User: The target is a bacterial type II toxin-antitoxin system RelE/ParE family toxin.

Target sequence: MMFSLRLTEAAQSDIIEILVWSEAEFGERVRGLYEHLIATALRDIAAAPERPGSKSRPELGSDARSWHLRGSRDRARRSDGVVNRPRHFLIYKVADNRTIVITRILHDAMELRRHLPSSADHPFRDADH

Starting antibody Fv, numbered sequentially along each chain: VH: EVQLLESGGGLVQPGGSLRLSCAASGFDDDDYSMSWVRQAPGKGLEWVSAILLVLGLGYYADSVKGRFTISRDNSKNTLYLQMNSLRAEDTAVYYCAKVDSNRTYWGQGTLVTVSS VL: DIQMTQSPSSLSASVGDRVTITCRASQSINGPLNWYQQKPGKAPKLLIYAYDELASGVPSRFSGSGSGTDFTLTISSLQPEDFATYYCQQYHSAPPSTFGQGTKVEIK

This is the structural model for those sequences.
């Protein structure tokens, strides 16, 4: 029995921003590969929300967990390619009724910035933050 | 050959609703985005909405957000635009379009007239 | 939102002429720009994507160039079938993607 899955408005906006940007920068094929990767990761989490590689993230909220898209890379391989270096986490929680709520999709450089001794670097997609 | 065919246009009063359909044929891959673009009589093109076909996520121009919903039939090959709370400024020919890397495909358009 | 302004709004030219149409963005974009051709009563047809890439099946007399805020569609030798209205579209910042107001090309 798989979990039900829901995307918050914030998560939907994150996905749209990532994929629209990817298409603008790299074309539809690359955007399609990344979209397929995200879809594969959502299926992976719905099948086993605490699967190996999923991490508890209490600093991001009660019952929050993260899944790096790299963990779904090989299952997302297509005949026209694969995303070579996935750069995002899915942030989610498991609600009481076997529902997974995806709350955000965050770039992994943002997390790296929080742990660096210096905070001078900017997030890649955040040129004007 | 890829073909797109819009239907569902017509005359409707302000505040009314219509659902446009875009039947797609000749496609074997659903990784492409699809969109609605409209053109008011004698005017230029205006982007309305697009959908990410694999994830099923729609996004919208500010002028239609909250009133229009883009969707796709799960059995595939049909794109919809549900238009609610229609206004006179929504009067236009509505085209569906599909992107395929280095080409786009457009339907013939369907006319929506919003008038008392 | 990024506004796209085309110039000229219309032009007349002879077969064989070099035609240029410009499109100016209200803020800098880094290349996500399409050009379309639309003939009366027909749907638009993609000519150029990513500001300078020729779409499949489009004659080589069409070319795109530009950077920052200024982009140009060029028809090197105008042909009778090039009578149409031309639109640029940015997809650097969406939603919304935006079109220019159009340039009508009339063949004399």
């Amino acid at each position: 029995m798989m979990f039900s899955l829901r995307l918050t408005e914030a998560a939907q906006s994150d996905i749209i921003e990532i994929l629209v940007w990817s298409e603008a920068e790299f074309g539809e094929r690359v955007r399609g590969l990344y979209e397929h990767l995200i879809a594969t990761a959502l299926r992976d989490i719905a099948a086993a929300p605490e699967r190996p590689g999923s991490k508890s993230r209490p600093e991001l909220g009660s019952d929050a967990r993260s899944w790096h898209l790299r963990g779904s890379r090989d299952r997302a391989r297509r005949s026209d390619g694969v995303v070579n270096r996935p750069r995002h986490f899915l942030i989610y929680k498991v609600a009481d009724n076997r529902t997974i709520v995806i709350t955000r999709i965050l770039h992994d450089a943002m997390e790296l910035r929080r742990h660096l001794p210096s905070s001078a670097d900017h997030p890649f997609r955040d040129a004007d933050h | 050959e890829v073909q797109l065919l819009e239907s569902g246009g017509g005359l409707v009063q302000p505040g009314g609703s219509l659902r446009l359909s875009c039947a797609a044929s000749g496609f074997d891959d659903d990784d492409y985005s699809m969109s609605w673009v409209r053109q008011a009589p004698g005017k230029g093109l205006e982007w309305v909405s697009a959908i990410l076909l694999v994830l099923g996520l729609g996004y919208y121009a500010d002028s239609v957000k909250g009133r229009f919903t883009i969707s796709r039939d799960n059995s595939k090959n049909t794109l919809y635009l549900q238009m609610n709370s229609l206004r006179a400024e929504d009067t236009a020919v509505y085209y569906c379009a599909k992107v395929d890397s280095n080409r786009t495909y457009w339907g013939q358009g369907t006319l929506v007239t919003v008038s008392s | 939102d990024i506004q796209m302004t085309q110039s000229p709004s219309s032009l007349s030219a002879s077969v064989g002429d070099r035609v240029t149409i410009t499109c100016r963005a209200s803020q800098s974009i880094n290349g996500p720009l399409n050009w379309y051709q639309q003939k009366p009563g027909k749907a638009p047809k993609l000519l150029i994507y990513a500001y300078d890439e020729l779409a499949s099946g489009v004659p080589s007399r069409f070319s795109g160039s530009g950077s920052g805020t200024d982009f140009t569609l060029t028809i090197s030798s105008l042909q009778p079938e090039d009578f149409a209205t031309y639109y640029c579209q940015q997809y650097h910042s969406a939603p919304p993607s935006t079109f220019g107001q159009g340039t009508k090309v009339e063949i004399k």

All structures and outcomes here are model predictions, and none has been tested experimentally.

Is the mutant with VH S33A, VL P32R and VL D52N a predicted gain, loss or neutral for binding?

Expert: A large predicted loss, with no reliable pose. In the starting design, VL P32 packs against target A24, VH S33 grazes the target and VL D52 makes no lasting contact. Arginine may be hard to fit in place of the compact proline, but the edits cannot be separated.

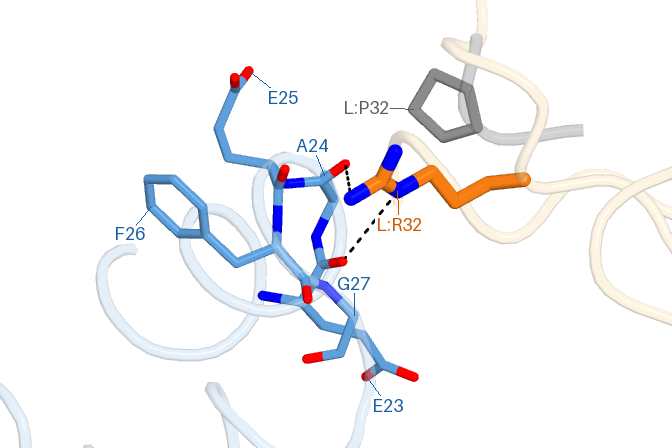
VL P32R near target E23, A24 and E25, with the old side chain gray, the new one orange and target residues blue. Each close-up shows one of several predicted models, with close polar atoms joined by dashes; only those that persist from model to model count as bonds in the text.

User: How do VH D29Y, D31R, Y32K and L55D change affinity?

Expert: They probably lower it sharply, and the pose becomes uncertain. VH D31 originally forms a salt bridge with target R78, which arginine would repel. VH L55 rests on target E35, I38 and A39, where aspartate would put a negative charge beside an acid and two nonpolar residues.

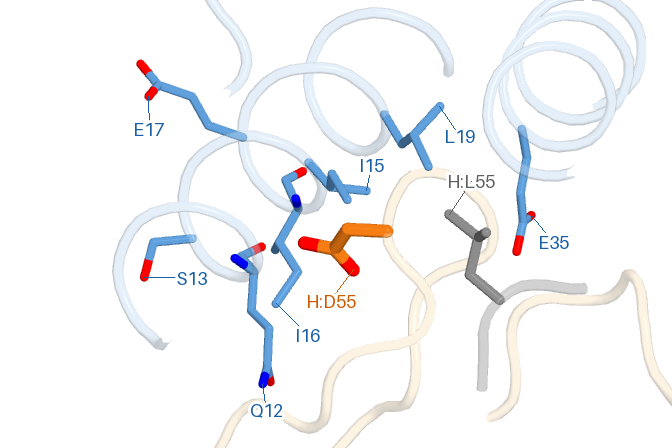
VH L55D with target I15, L19 and E35.

User: Describe how the mutant with VH Y32F, VH L57P and VL Y91H binds compared with the running best.

Expert: It is predicted to bind far more weakly and has no dependable pose. VH L57, in CDR-H2, normally sits against target L7, Q12 and I15, and proline could shorten that reach and distort the loop. The two replaced tyrosines also make contacts, VH Y32 with target E28 and VL Y91 with target A24.

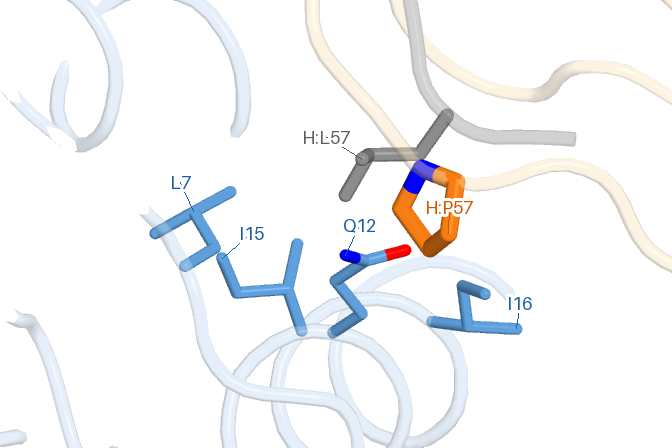
VH L57P with target L7, Q12, I15 and I16.

User: How would you label VH Y32N, L52H and S101R for binding?

Expert: A large predicted loss, without a settled pose. VH L52 covers target I16 and L19, a greasy helical surface that may suit histidine less well. Asparagine also removes the VH Y32 ring that lies against target E28.

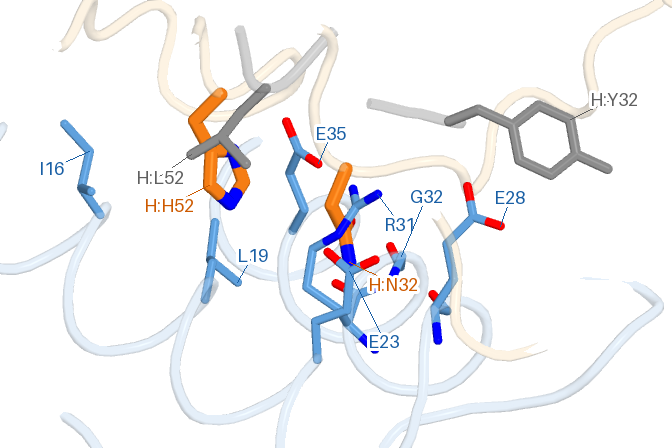
VH L52H and Y32N with target I16, L19, E28 and R31.

User: What happens to affinity with VH D31N, S33A and L57I?

Expert: It probably falls steeply, and no trustworthy pose emerges. Asparagine lacks the charge that VH D31 pairs with target R78, and alanine drops the VH S33 hydroxyl near target E23 and R31. The isoleucine keeps its position nonpolar, so the polar changes look more suspect, though that is an inference.

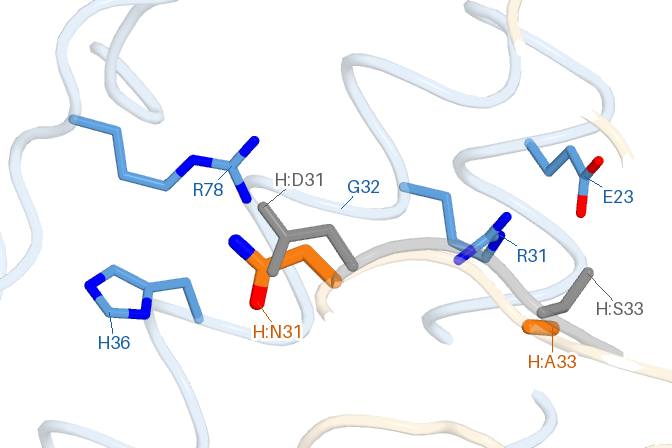
VH D31N and S33A with target E23, R31 and R78.

User: How does the mutant with VH L57I, VL H92Y and VL A94Y compare with the running best?

Expert: It is predicted to bind more tightly and becomes the running best, with all three edits carried forward. VH I57 keeps the leucine's contacts and adds target I16. In CDR-L3, VL Y92 reaches target A24, where histidine made no stable contact. VL Y94 packs on target V20, which alanine only brushed, and hydrogen-bonds to target E23. Tyrosine's ring and hydroxyl plausibly suit this mixed surface, although VH Y59 leaves target V20 and VL N30 loses its bond to target E25.

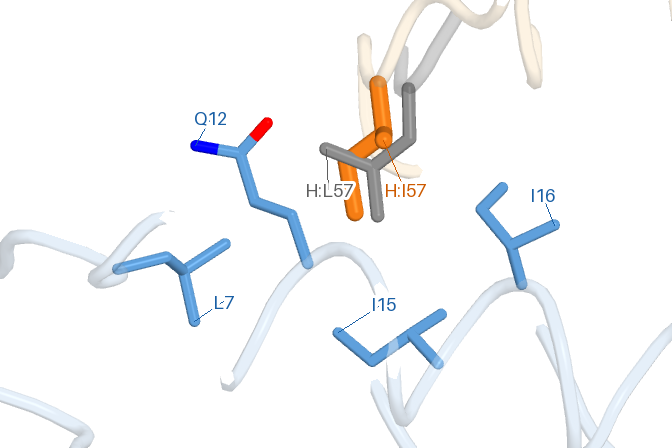
VH L57I with target L7, Q12, I15 and I16.

User: Gain, loss or neutral for VH L52N, VH V54Y and VL Y91R?

Expert: A large predicted loss, with no convincing placement. Asparagine takes away the leucine's nonpolar cover of target I16 and L19. The other edits put a bulky ring where VH V54 meets target E35 and replace the VL Y91 ring lying against target E23.

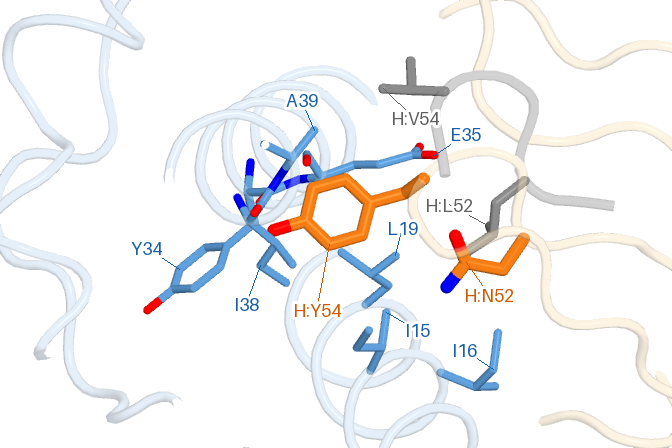
VH V54Y and L52N with target I16, L19 and E35.

User: How is affinity affected by VH L55I, VL A55Q and VL S93R?

Expert: It probably drops a long way. Yet VH I55 keeps the leucine's backbone hydrogen bond to target E35 and its packing on target E35, I38 and A39. VL Q55 stays clear of the target, and VL R93 only skims target V20. These contacts do not explain the drop.

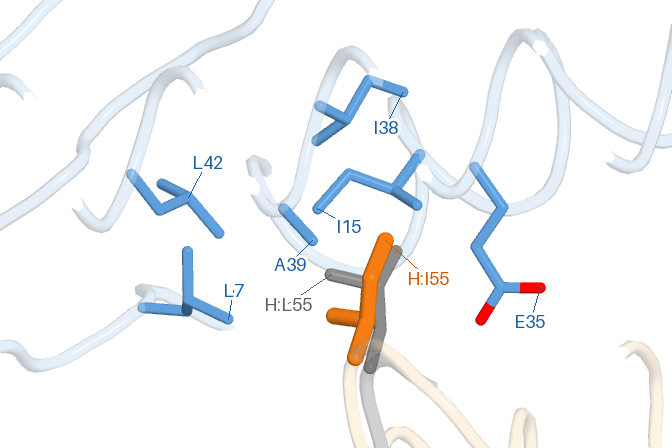
VH L55I with target E35, I38 and A39.

User: How does the VH S33D, L52N and I57H mutant bind relative to the running best?

Expert: Far more weakly, by prediction, and its pose is unresolved. VH L52 and I57 together cover target L7, I15, I16 and L19. Making both polar probably leaves that patch poorly matched, whatever the aspartate might offer nearby target R31.

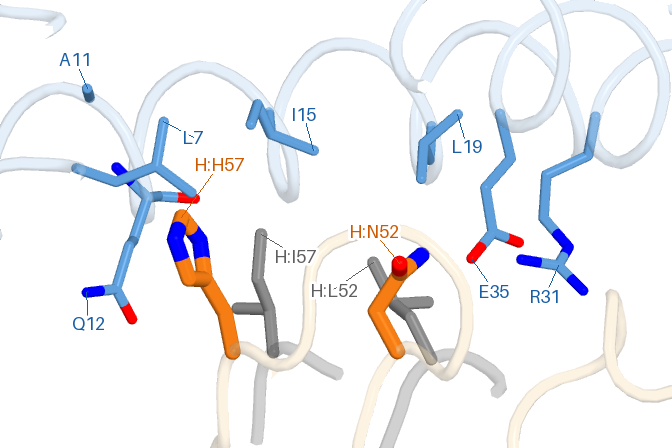
VH I57H and L52N with target L7, Q12, I15 and L19.

User: Which label fits VH Y32D, L52E and L53Y?

Expert: A large predicted loss, with no reliable pose. One new acid replaces the ring against target E28, inviting repulsion, and the other replaces the leucine on target I16 and L19, where burying a charge would be costly. VH L53 has only a glancing contact with target E35 to lose.

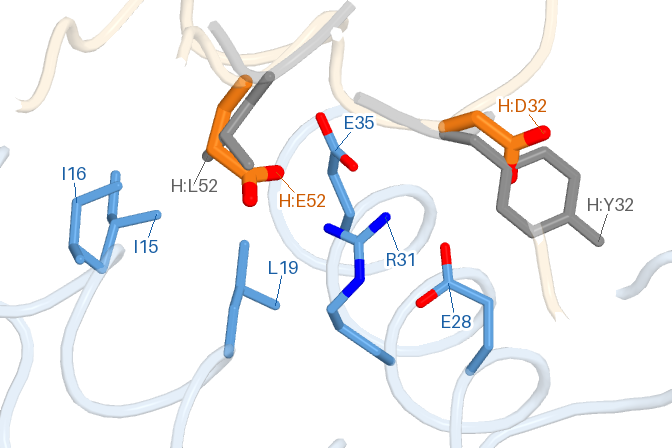
VH L52E and Y32D with target I16, L19, E28 and R31.

User: What do VH V54L, D100Q and S101K, with VL S93R, do to affinity?

Expert: They probably raise it, and all four pass into the new running best. VH L54 extends the valine's packing from target E35 to H36 and A39, though the backbone bonds from VH 54 and 55 to target E35 disappear. In CDR-H3, VH K101 gains a backbone hydrogen bond with target E28, and VH Q100 removes a negative charge near that acid. VL R93 just brushes target V20. Broader packing and better charge matching may both help.

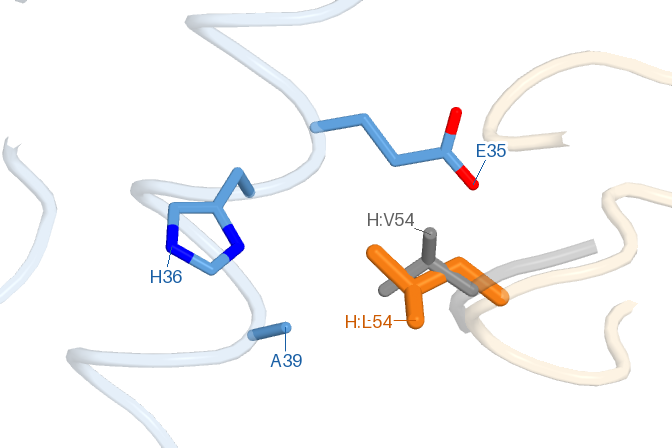
VH V54L with target E35, H36 and A39.

User: Describe binding with VH L55I, VL N30R and VL P32K against the running best.

Expert: It is predicted to bind about as well, so the edits are not kept. VH I55 adds target I15 and I38 to its contacts. VL R30 turns a hydrogen bond with target E25 into a salt bridge, and VL K32 bonds to the backbone of target E23 while still touching A24. The extra contacts bring no evident benefit.

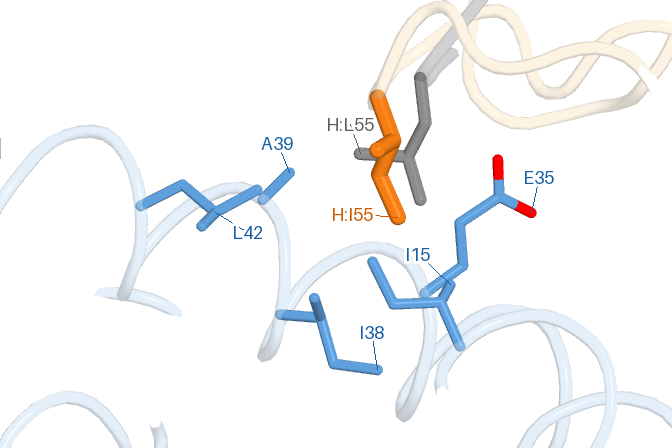
VH L55I with target I15, E35, I38 and A39.

User: Is VH D31I with VH L55I and VL S97Y a gain, a loss or neutral?

Expert: A large predicted loss, with the pose in doubt. Isoleucine cannot keep the VH D31 salt bridge to target R78, and tyrosine adds bulk at VL 97, which has no lasting target contact. VH L55I is tolerated in the previous mutant, so these two are likelier causes.

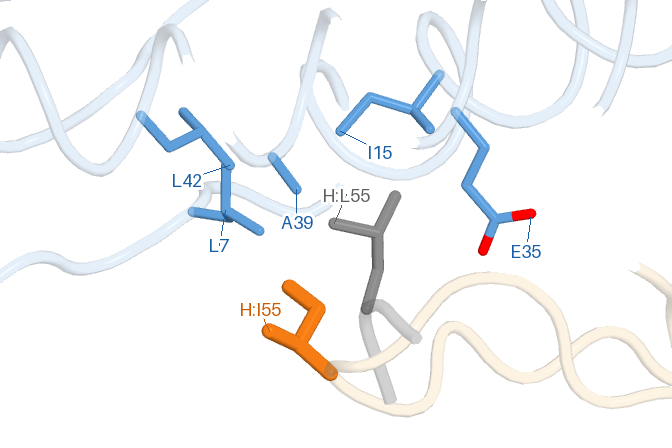
VH L55I with target I15, E35 and A39.

User: How do VH Y32W, VH L55F and VL Y92R alter affinity?

Expert: They probably reduce it greatly. VH F55 reaches beyond the leucine's contacts to target I15, I38 and L42, but the pose shifts and VH L52 leaves target I16 and L19. VL R92 gives up the tyrosine's packing on target A24, and VH W32 makes no stable contact. A bigger side chain can touch more without improving the whole interface.

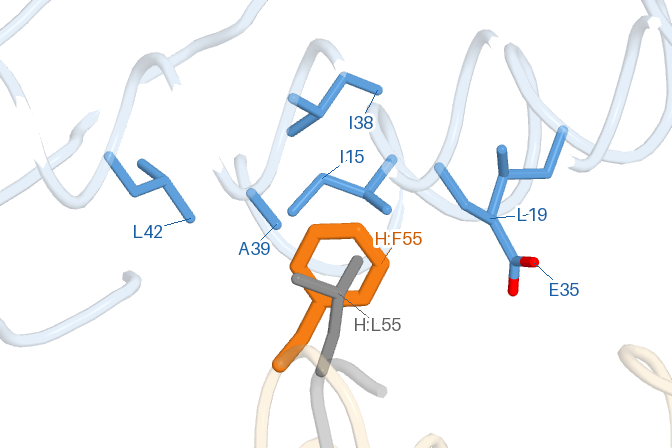
VH L55F with target I15, I38, A39 and L42.

User: How does the mutant with VH L54N, VH I57Q and VL P95F bind beside the running best?

Expert: It is expected to bind far more weakly. VH N54 loses the leucine's packing on target E35, H36 and A39, VH Q57 only grazes target Q12, and VL F95 makes no lasting contact. The pose moves and VL R93 gains a salt bridge to target E17, which apparently cannot make up for the lost nonpolar packing.

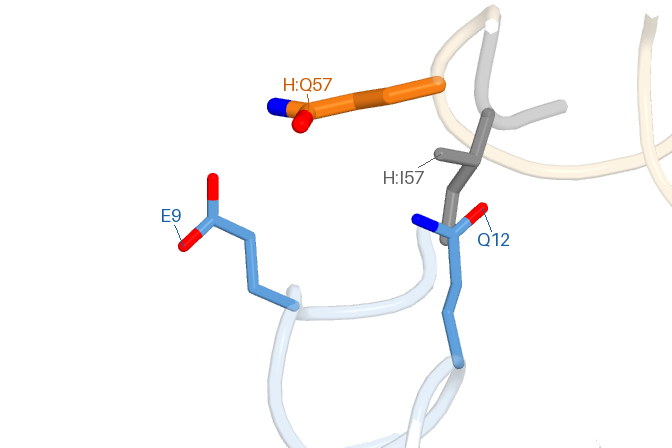
VH I57Q with target E9 and Q12.

User: What is the label for VH T104A with VL N30R and P95Q?

Expert: A predicted gain, and all three join the running best. Their own contacts do not explain it: VH A104 and VL Q95 hold nothing on the target, and VL R30 trades a bond to target E25 for a light touch on V20. The pose shifts, so VL Y92 hydrogen-bonds to target E23, while VH L52 leaves target I16 and L19 and VH I57 leaves I16. Removing the proline may let CDR-L3 settle differently, but no mutant isolates that.

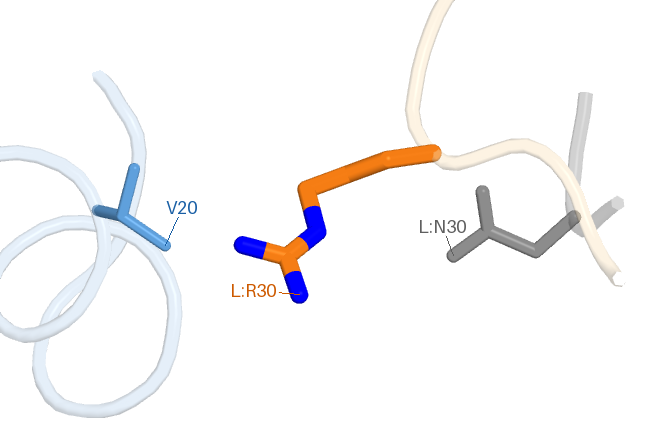
VL N30R with target V20.

User: How does affinity respond to VH L55M and Y59A with VL Y92F and Y94W?

Expert: It probably falls sharply. VH M55 adds target I15 and L42, but VH A59 loses the tyrosine's packing on target I16. VL F92 no longer contacts target E23, and VL W94 lacks the tyrosine's hydrogen bonds to target R31 and E35. The missing hydroxyls plausibly matter, alongside the lost packing.

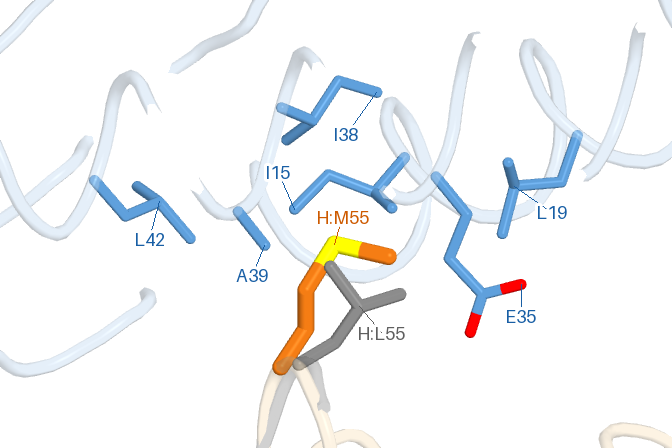
VH L55M with target I15, I38, A39 and L42.

User: Which design is best overall, and what does this target want from a binder?

Expert: The best carries VH V54L, L57I, D100Q, S101K and T104A, with VL N30R, H92Y, S93R, A94Y and P95Q. It is predicted to bind far better than the start, with a confidently modelled interface.

Its sequence: VH: EVQLLESGGGLVQPGGSLRLSCAASGFDDDDYSMSWVRQAPGKGLEWVSAILLLLGIGYYADSVKGRFTISRDNSKNTLYLQMNSLRAEDTAVYYCAKVQKNRAYWGQGTLVTVSS VL: DIQMTQSPSSLSASVGDRVTITCRASQSIRGPLNWYQQKPGKAPKLLIYAYDELASGVPSRFSGSGSGTDFTLTISSLQPEDFATYYCQQYYRYQPSTFGQGTKVEIK

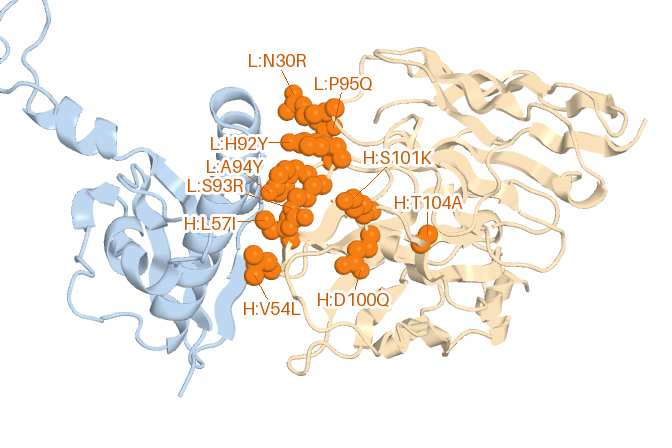
The final complex, with the target pale blue, the binder pale orange and side chains that differ from the start as orange spheres.

The predictions favor nonpolar CDR-H2 side chains against the target's helices: VH L54 on target E35, H36 and A39, VH L55 on target E35, I38 and A39, and VH I57 on target L7, Q12 and I15. VH Y59 adds a ring on target I16.

In CDR-L3, they favor tyrosines that both pack and hydrogen-bond. VL Y92 engages target E23, while VL Y94 covers target I16, L19 and V20 and bonds to target R31 and E35. Between them, VL R93 forms a salt bridge with target E35, despite lying near the like-charged target R31.

They disfavor polar residues or proline in place of the nonpolar side chains at VH 52, 54, 55 and 57, and replacement of the two CDR-L3 tyrosines. Extra reach at VH 55 brings no predicted gain. Mutants replacing VH D31 or L52 all fare poorly, although both residues lose their original contacts in the final pose. Because every mutant combines edits, these preferences are inferred from groups of changes.